The target was a peptidyl-prolyl cis-trans isomerase.

Target sequence: MSQPIAADSSVLFHFAIKLEDGSVADSTALQGKPARLRMGDGSLTSSFEQCLLGLREGESKSFTLAPEEAFGLSNPDNIYHLDRAKFGADVEPKVGTIILFDQPNGSELPGIIRAVAGMSVTVDFNHPLAGHTVTFEVEILGVDDEEAVH

Starting minibinder sequence: RLSDVRLGIIERLIKDAEDVEAYYSEDLDIYVIKFRRNGNTYWFLFYKDGTYAVYVKDDDGKFYVAFLFFDIQ

The predicted pose of the binder on its target:
Amino acid sequence: MSQPIAADSSVLFHFAIKLEDGSVADSTALQGKPARLRMGDGSLTSSFEQCLLGLREGESKSFTLAPEEAFGLSNPDNIYHLDRAKFGADVEPKVGTIILFDQPNGSELPGIIRAVAGMSVTVDFNHPLAGHTVTFEVEILGVDDEEAVH
Amino acid sequence: RLSDVRLGIIERLIKDAEDVEAYYSEDLDIYVIKFRRNGNTYWFLFYKDGTYAVYVKDDDGKFYVAFLFFDIQ
């Protein structure tokens, strides 16, 4: 009989994070190997960890998380409408691509192109999944299987 | 500010990293840790609400974002 996941467990599992339209935002299946998590190490927020608590080896579950429980709300002040000319003549902005924005102080900020409309390019500097309800799917492969002594 | 747990993740991530930089975007209220590891360039972005995202540029120039970083190596 396997141990249930507790607040300090080592967990080996598969996951997928899916958006409302069914698209997969992140997944262990695409990389062909499971993830190893130590509960409480900060890799997951408390909402995602709560999903795992009490699950056992061999269990699969699906959880729907509102934006406030997932990756936060989108802040419209972090969405910029830039002139197409800022991208240079040899760069073609495409929706969904990552852009590195060079700030005046020389530091870099990645953002995501959300729209291109004529001479206007919309760049989103929020968390990429901000504002989305997500589905967190998990399959537990092991609990405390490498941390055990005796 | 960053919690003690988040600082522990950062310390673990940069332990074997090269070219570590940390900077703060006042306009966006985002704390960034940029580093290189195993030929990849990483930007860890920590947002005001405590969420984070990891932008990765690999050796082949592929640029992507990850939200759980269990296998960033």
């Amino acid at each position: 009989m396997s141990q249930p996941i507790a607040a300090d467990s080592s967990v080996l599992f598969h996951f997928a994070i899916k958006l409302e339209d069914g698209s997969v935002a992140d997944s262990t299946a695409l990389q062909g190997k499971p993830a190893r998590l130590r509960m409480g190490d900060g890799s997951l927020t408390s909402s995602f960890e709560q999903c795992l608590l009490g699950l056992r080896e061999g269990e699969s579950k699906s959880f729907t998380l509102a934006p406030e429980e997932a990756f936060g709300l989108s802040n419209p002040d972090n969405i910029y409408h830039l002139d197409r000319a800022k991208f240079g003549a040899d760069v073609e902005p495409k929706v969904g691509t990552i852009i590195l924005f060079d700030q005046p102080n020389g530091s870099e900020l990645p953002g995501i192109i959300r729209a291109v409309a004529g001479m206007s390019v919309t760049v989103d500097f929020n968390h990429p999944l901000a504002g989305h309800t997500v589905t967190f799917e998990v399959e537990i492969l092991g609990v405390d299987d490498e941390e055990a002594v005796h | 500010r960053l919690s003690d747990v988040r600082l522990g993740i950062i310390e673990r991530l940069i332990k074997d990293a090269e070219d570590v930089e940390a900077y703060y975007s006042e306009d966006l209220d985002i704390y960034v840790i940029k580093f290189r590891r195993n030929g990849n360039t990483y930007w860890f972005l920590f947002y005001k609400d405590g969420t984070y995202a990891v932008y990765v540029k690999d050796d082949d120039g592929k640029f992507y974002v990850a939200f759980l970083f269990f296998d960033i190596q």

All structures and outcomes here were computed rather than measured, so every statement about binding is a prediction from a modelled interface.

The first mutant, D71->Y in the binder's C-terminal loop, was expected to leave binding about the same as in the starting design. D71 had rested against target K33, whereas the tyrosine lay against target F15, Q31 and A35. Binder V5 and I9 meanwhile left target D41. The starting design remained the running best.

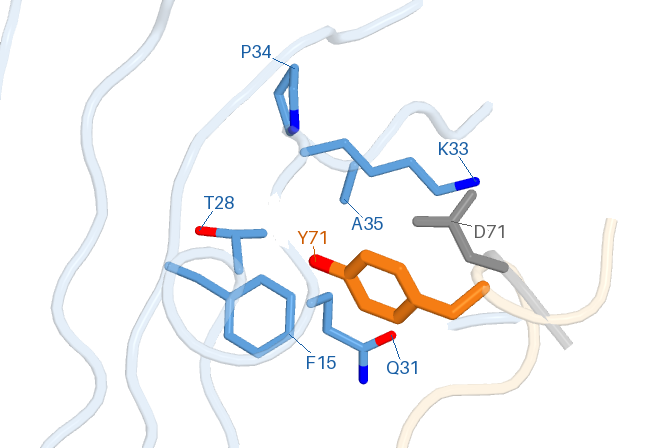
D71->Y near target F15, Q31, K33 and A35, with the old side chain in gray, the new one in orange and target residues in blue. Throughout, dashed lines are the polar contacts of just the one model drawn; a bond that most other predictions lack is treated as absent in the text.

V65->M, in the binder's fifth strand, was expected neither to help nor to hurt. The valine had only grazed target I98 and P128. The longer methionine settled against both and reached target I112, but the extra nonpolar contact brought no clear benefit.

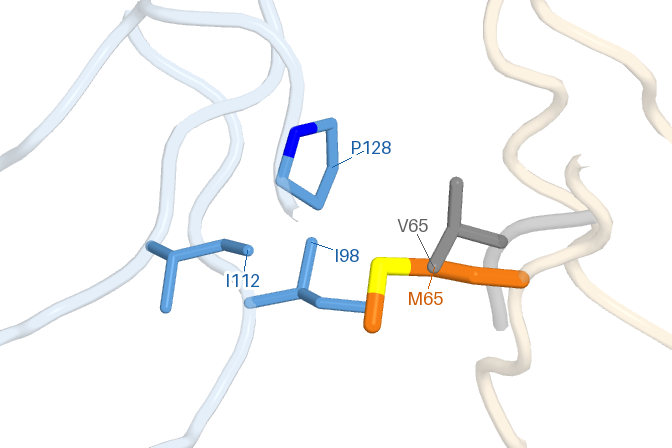
V65->M beside target I98, I112 and P128.

A mutant combining Y47->K, Y55->F, Y64->L and F67->M was expected to hurt binding. Binder F67, in the C-terminal loop, had sat among target A25, F71, H127, P128 and L129, its backbone hydrogen-bonded to target D26. The methionine instead met target I17, F48 and F71, and the binder shifted on the surface. In the third strand, K47 gave up the tyrosine's contacts with target N126 and H127 for target N78 and a hydrogen bond to Y80. Binder F55 broadened its packing, while L64 made no lasting contact. Losing the rings at 47 and 67 was a plausible cause, though neither swap was tested alone.

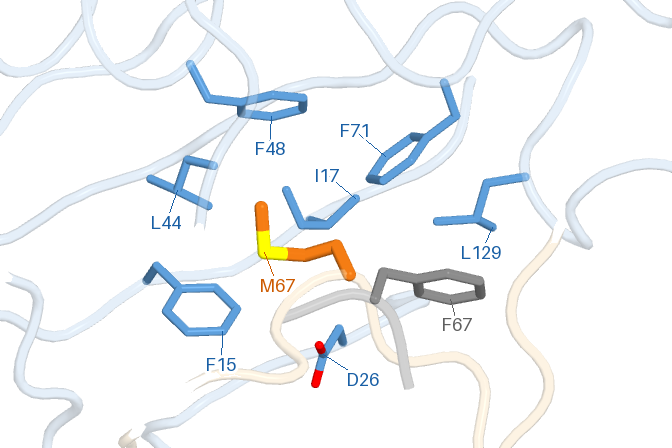
F67->M among target I17, D26, F48, F71 and L129.

With R6->N in the binder's first helix, predicted binding hardly changed. The arginine had hydrogen-bonded to the backbone of target G42, and the shorter asparagine found no stable partner, suggesting that this bond was worth little.

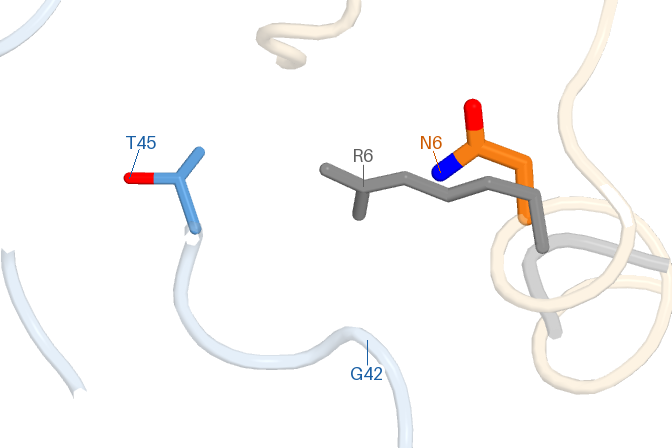
R6->N near target G42 and T45.

Together, L45->K, D49->Q, Y52->H and Y55->R were expected to hurt binding severely. The mutant could not be placed reliably on the target, so its new contacts were unknown. In the running best's third and fourth strands, L45 and Y55 had both covered target P110, with Y55 also against target I98. Binder Y52 had engaged target S43 and H127, while the loop residue D49 was peripheral. Putting positive charges against a nonpolar patch may have done the damage, since charged groups are costly to strip of water.

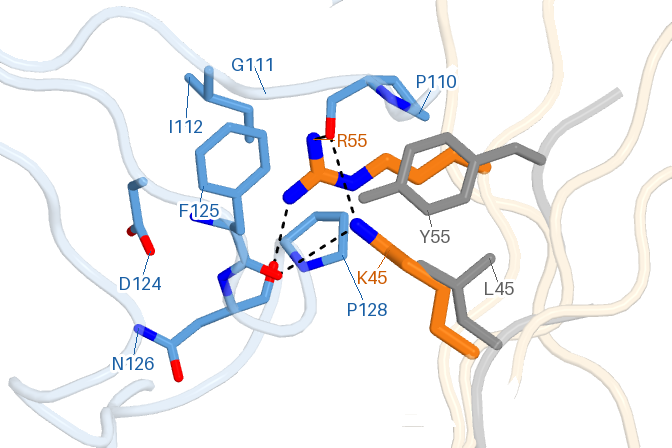
Y55->R and L45->K with target P110, I112, F125 and P128.

Trimming the binder's C-terminal loop with L68->A made little difference to predicted binding. The leucine had packed against target F15, I17 and L44, with a backbone hydrogen bond to target D26; the alanine merely brushed the surface. Binder F69 gained contacts with target F15 and S43, which may have compensated.

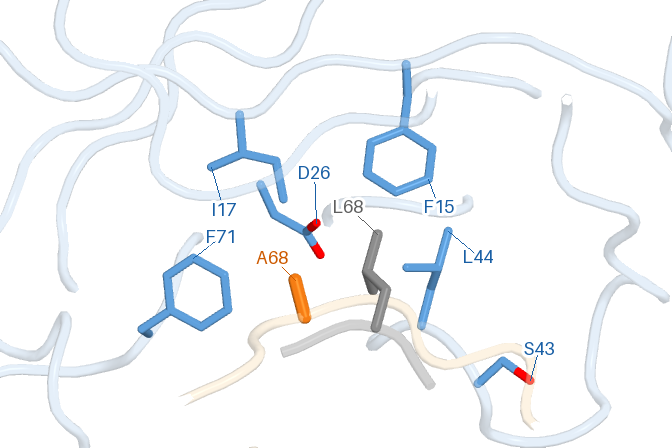
L68->A beside target F15, I17, D26 and L44.

The mutant carrying K34->R, Y64->N, V65->T and F69->V was expected to bind about as well as the running best. In the binder's second strand, arginine preserved the salt bridge that K34 had made with target E108. The other replaced residues had only skimmed the target, which probably explained why smaller or more polar side chains were tolerated.

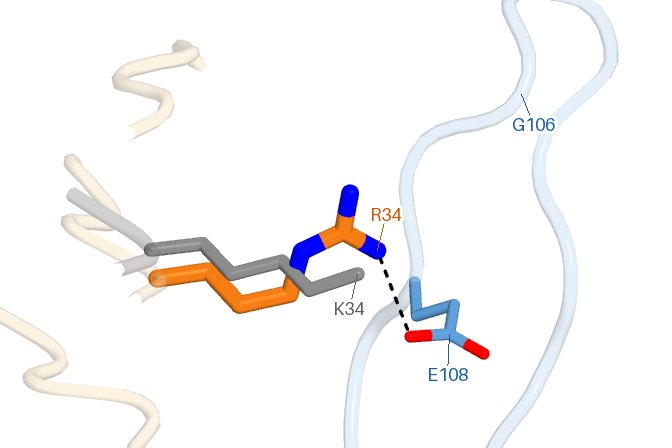
K34->R near target G106 and E108.

R12->Q, L45->M, Y52->H and F63->W, made together, were expected neither to help nor to hurt. In the binder's sheet, M45 still covered target P110 and W63 still lay on target I98 and L100, so both remained hydrophobic partners for that patch. Binder H52 kept the backbone hydrogen bond to target H127 but lost target S43. The salt bridge from the helix residue R12 to target D41 also disappeared, as did the hydrogen bond from binder W43 to target E108, with no evident net cost.

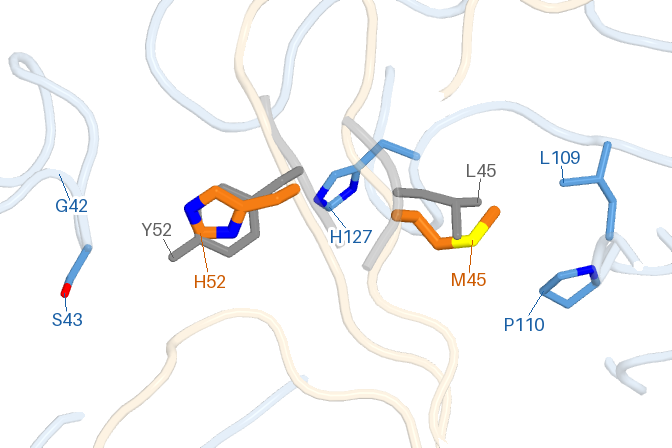
Y52->H and L45->M with target S43, P110 and H127.

Combining K34->A, Y47->F, D49->E and F63->Y was expected to hurt. Binder F47 and Y63 retained their predecessors' packing, and E49 stayed at the fringe. Alanine at 34, however, could not form the salt bridge to target E108, and binder W43 lost its hydrogen bond to the same glutamate. Since the previous mutant had tolerated losing that hydrogen bond, the missing positive charge was the likelier cause, though it was not isolated.

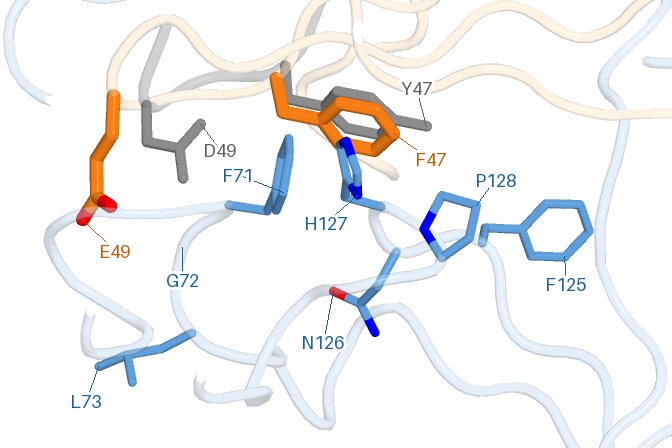
Y47->F and D49->E near target G72, L73, N126 and H127.

The swaps I9->L, Y23->E, Y55->H and F63->L were, as a group, expected to hurt binding. In the binder's first strand, Y23 had lain along target S107 and E108 and hydrogen-bonded to the latter's backbone. Glutamate kept only the S107 contact and may have been repelled by target E108. Binder L63 held target L100 but no longer reached I98, while H55 offered a more polar ring to target I98 and P110. In the helix, L9 touched target D41 and G42 more lightly than isoleucine had. Any of these could have contributed.

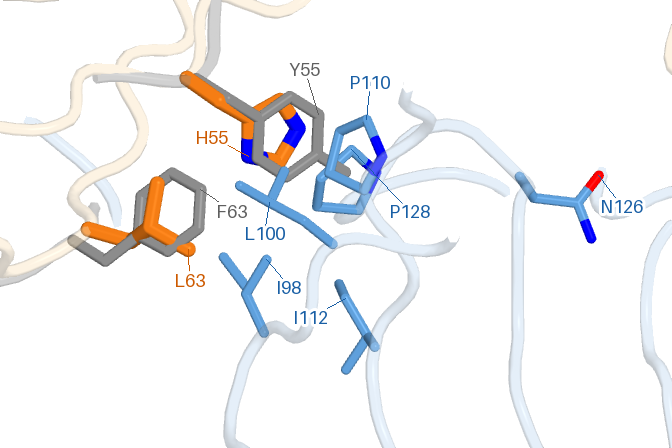
Y55->H and F63->L beside target I98, L100 and P110.

For V5->Q, in the binder's first helix, the prediction was essentially unchanged. Packing against target D41 gave way to a hydrogen bond with the backbone of target G40, apparently an even trade. The starting design was still the running best.

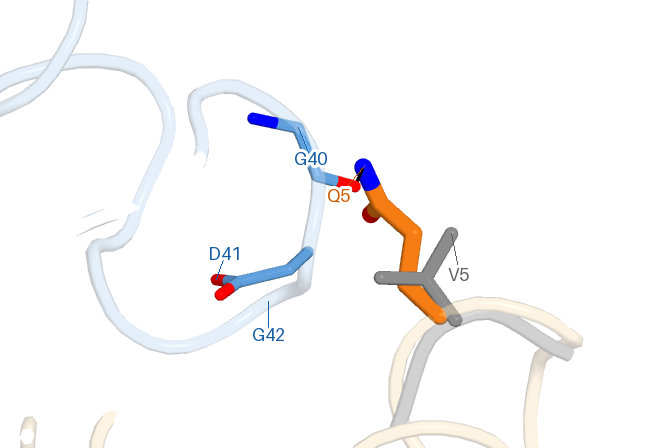
V5->Q near target G40, D41 and G42.

A66->R, in the binder's fifth strand, was expected to help. The alanine had scarcely reached target D26. Arginine lay against target D26 and Q31, forming a salt bridge with the first and a hydrogen bond with the second. Its length and positive charge appeared to suit this acidic spot, and because the swap came alone, the gain could be assigned to it. This mutant became the running best.

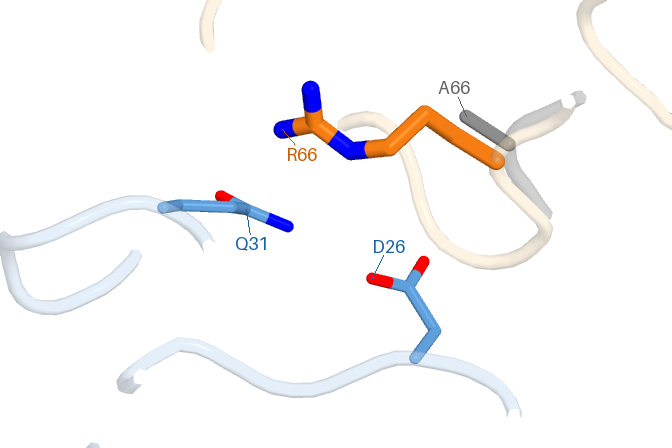
A66->R with target D26 and Q31.

Added on top of R66, the swaps I9->L, D49->N, F70->Y and I72->P were expected to help further. Binder N49 hydrogen-bonded to the backbone of target F71, which the aspartate had only grazed. In the C-terminal loop, F70 had contacted target F13, F15, A35, L37, S43 and L44; tyrosine kept F15 and A35 and exchanged the rest for T28, perhaps a better setting for its hydroxyl. Binder P72 rested on target K33, whereas isoleucine had made no lasting contact, and proline may also have stiffened the loop. Binder L9 made only light contact. No single swap could be credited, and all four were carried into the new running best.

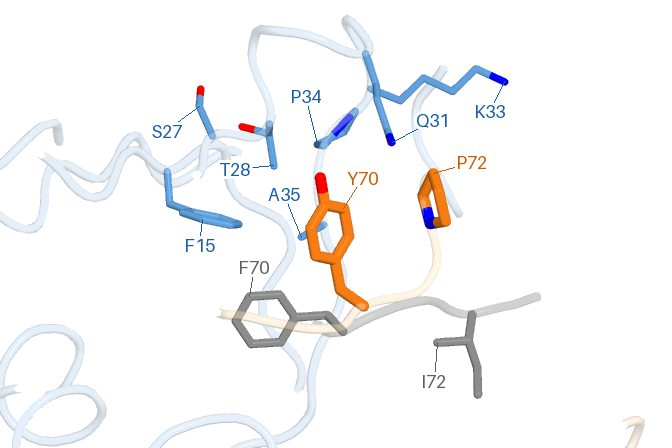
F70->Y and I72->P among target F15, T28, K33 and A35.

D27->N, in the loop after the binder's first strand, was expected to have little effect. The aspartate had brushed target N78 and Y80, and the asparagine brushed only N78. The charge seemed unimportant at such a marginal position.

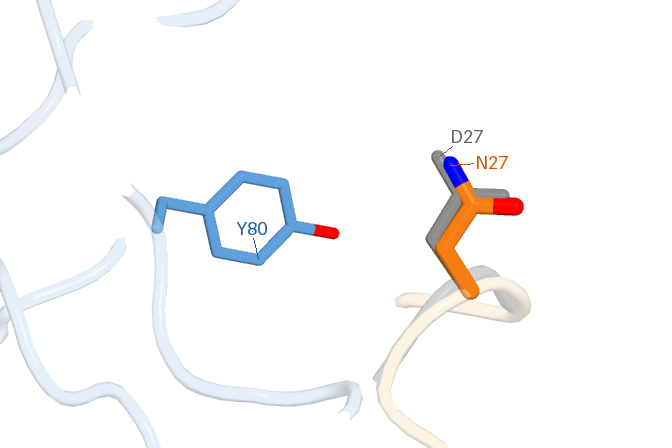
D27->N near target Y80.

On its own, Y55->F in the binder's fourth strand was expected neither to help nor to hurt. The ring stayed on target I98 and P110 and added P128, so the hydroxyl appeared dispensable. This also suggested that the swap had not been the problem when it accompanied Y47->K, Y64->L and F67->M, although the background had since changed.

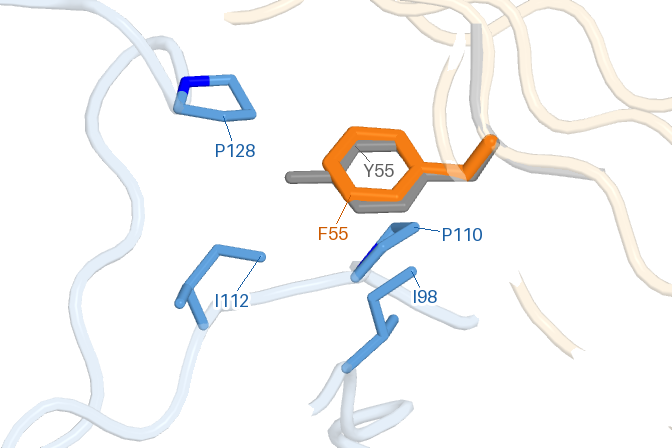
Y55->F beside target I98, P110, I112 and P128.

The S25->V mutant, altered in the binder's first strand, was predicted to bind much like the running best. Serine and valine both leaned on target L109, and making that contact more hydrophobic offered no clear advantage.

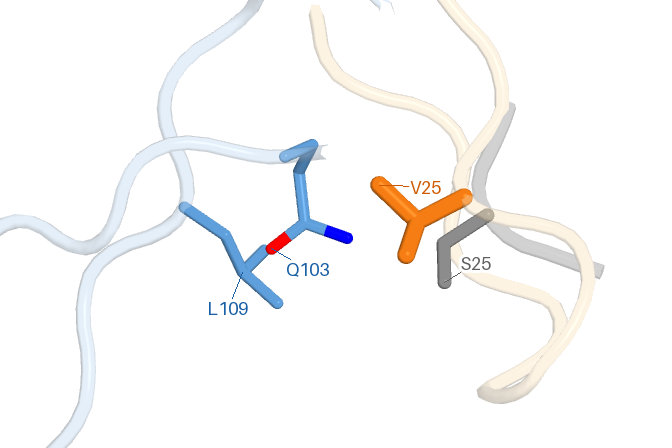
S25->V with target Q103 and L109.

Lengthening a side chain in the binder's C-terminal loop with D71->E left expected binding where it was. Both acids made only glancing contact with target P34, A35 and R36, and the extra reach produced no salt bridge to that arginine.

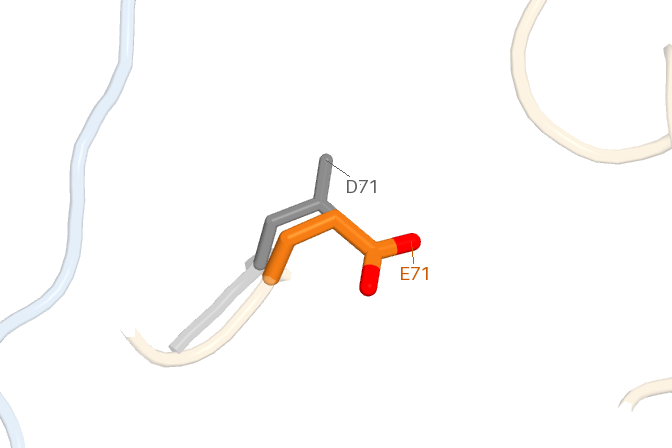
D71->E, with no target residue close enough to be drawn.

From V5->I, in the binder's first helix, no real change in binding was expected. Like the valine in the running best, isoleucine hovered at the edge of target G40, D41 and G42, and its added carbon found no firm contact.

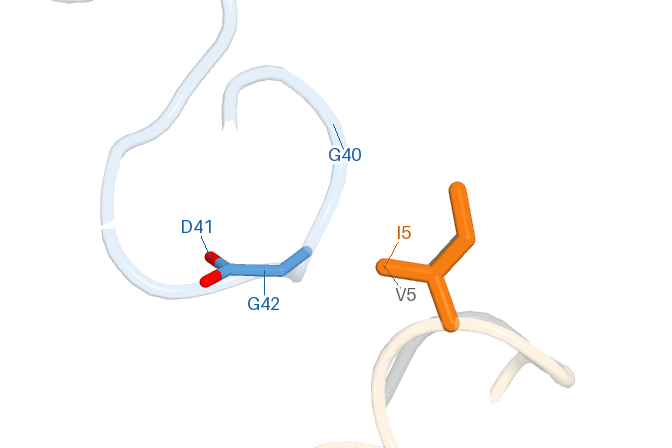
V5->I near target G40, D41 and G42.

R6->L, in the same helix, was expected to be neutral. In the running best the arginine only skimmed target G42, and leucine did likewise. As with the earlier asparagine, the identity of this side chain seemed to matter little.

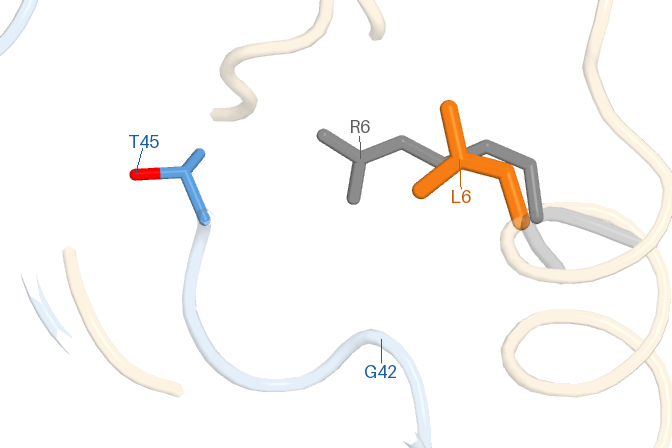
R6->L near target G42 and T45.

The best design overall therefore carried I9->L, D49->N, A66->R, F70->Y and I72->P. It was predicted to bind far better than the starting design, and its interface was modelled with confidence.

Final minibinder sequence: RLSDVRLGLIERLIKDAEDVEAYYSEDLDIYVIKFRRNGNTYWFLFYKNGTYAVYVKDDDGKFYVRFLFYDPQ

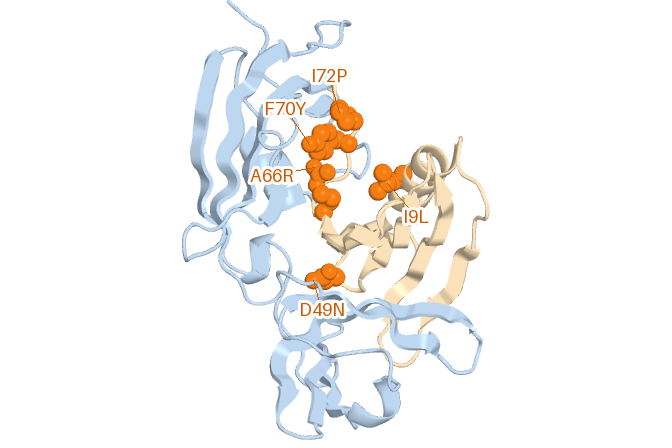
The whole final complex, with the target in pale blue, the binder in pale orange and the side chains that differ from the start as orange spheres.

Against this target, the predictions favored a hydrophobic sheet and loop supported by well-placed positive charges. Binder W43, L45, Y55 and F63 covered the target patch of I98, L100 and P110. Bulky, largely nonpolar side chains suited it, with methionine tolerated at 45, phenylalanine at 55 and tryptophan at 63. The best design also kept aromatic rings at binder 23, against target S107 and E108, at 47, against target N126 and H127, and at 67, among target F71, H127, P128 and L129.

The clearest single gain came from arginine at binder 66, facing target D26. Lysine or arginine at binder 34 similarly paired with target E108. Binder N49, Y70 and P72 were favored as a set that also included L9, providing a hydrogen bond to the backbone of target F71 and packing around target F15, T28, K33 and A35. Swaps at binder 5, 6, 25, 27, 65 and 71 offered little.

The changes to avoid were inferred from mutants with several swaps, so each remained tentative. The predictions disfavored designs that put charges at binder 45 and 55, removed the positive charge at 34, replaced the rings at 47 and 67, or combined an acid at 23 with a more polar ring at 55 and a smaller side chain at 63.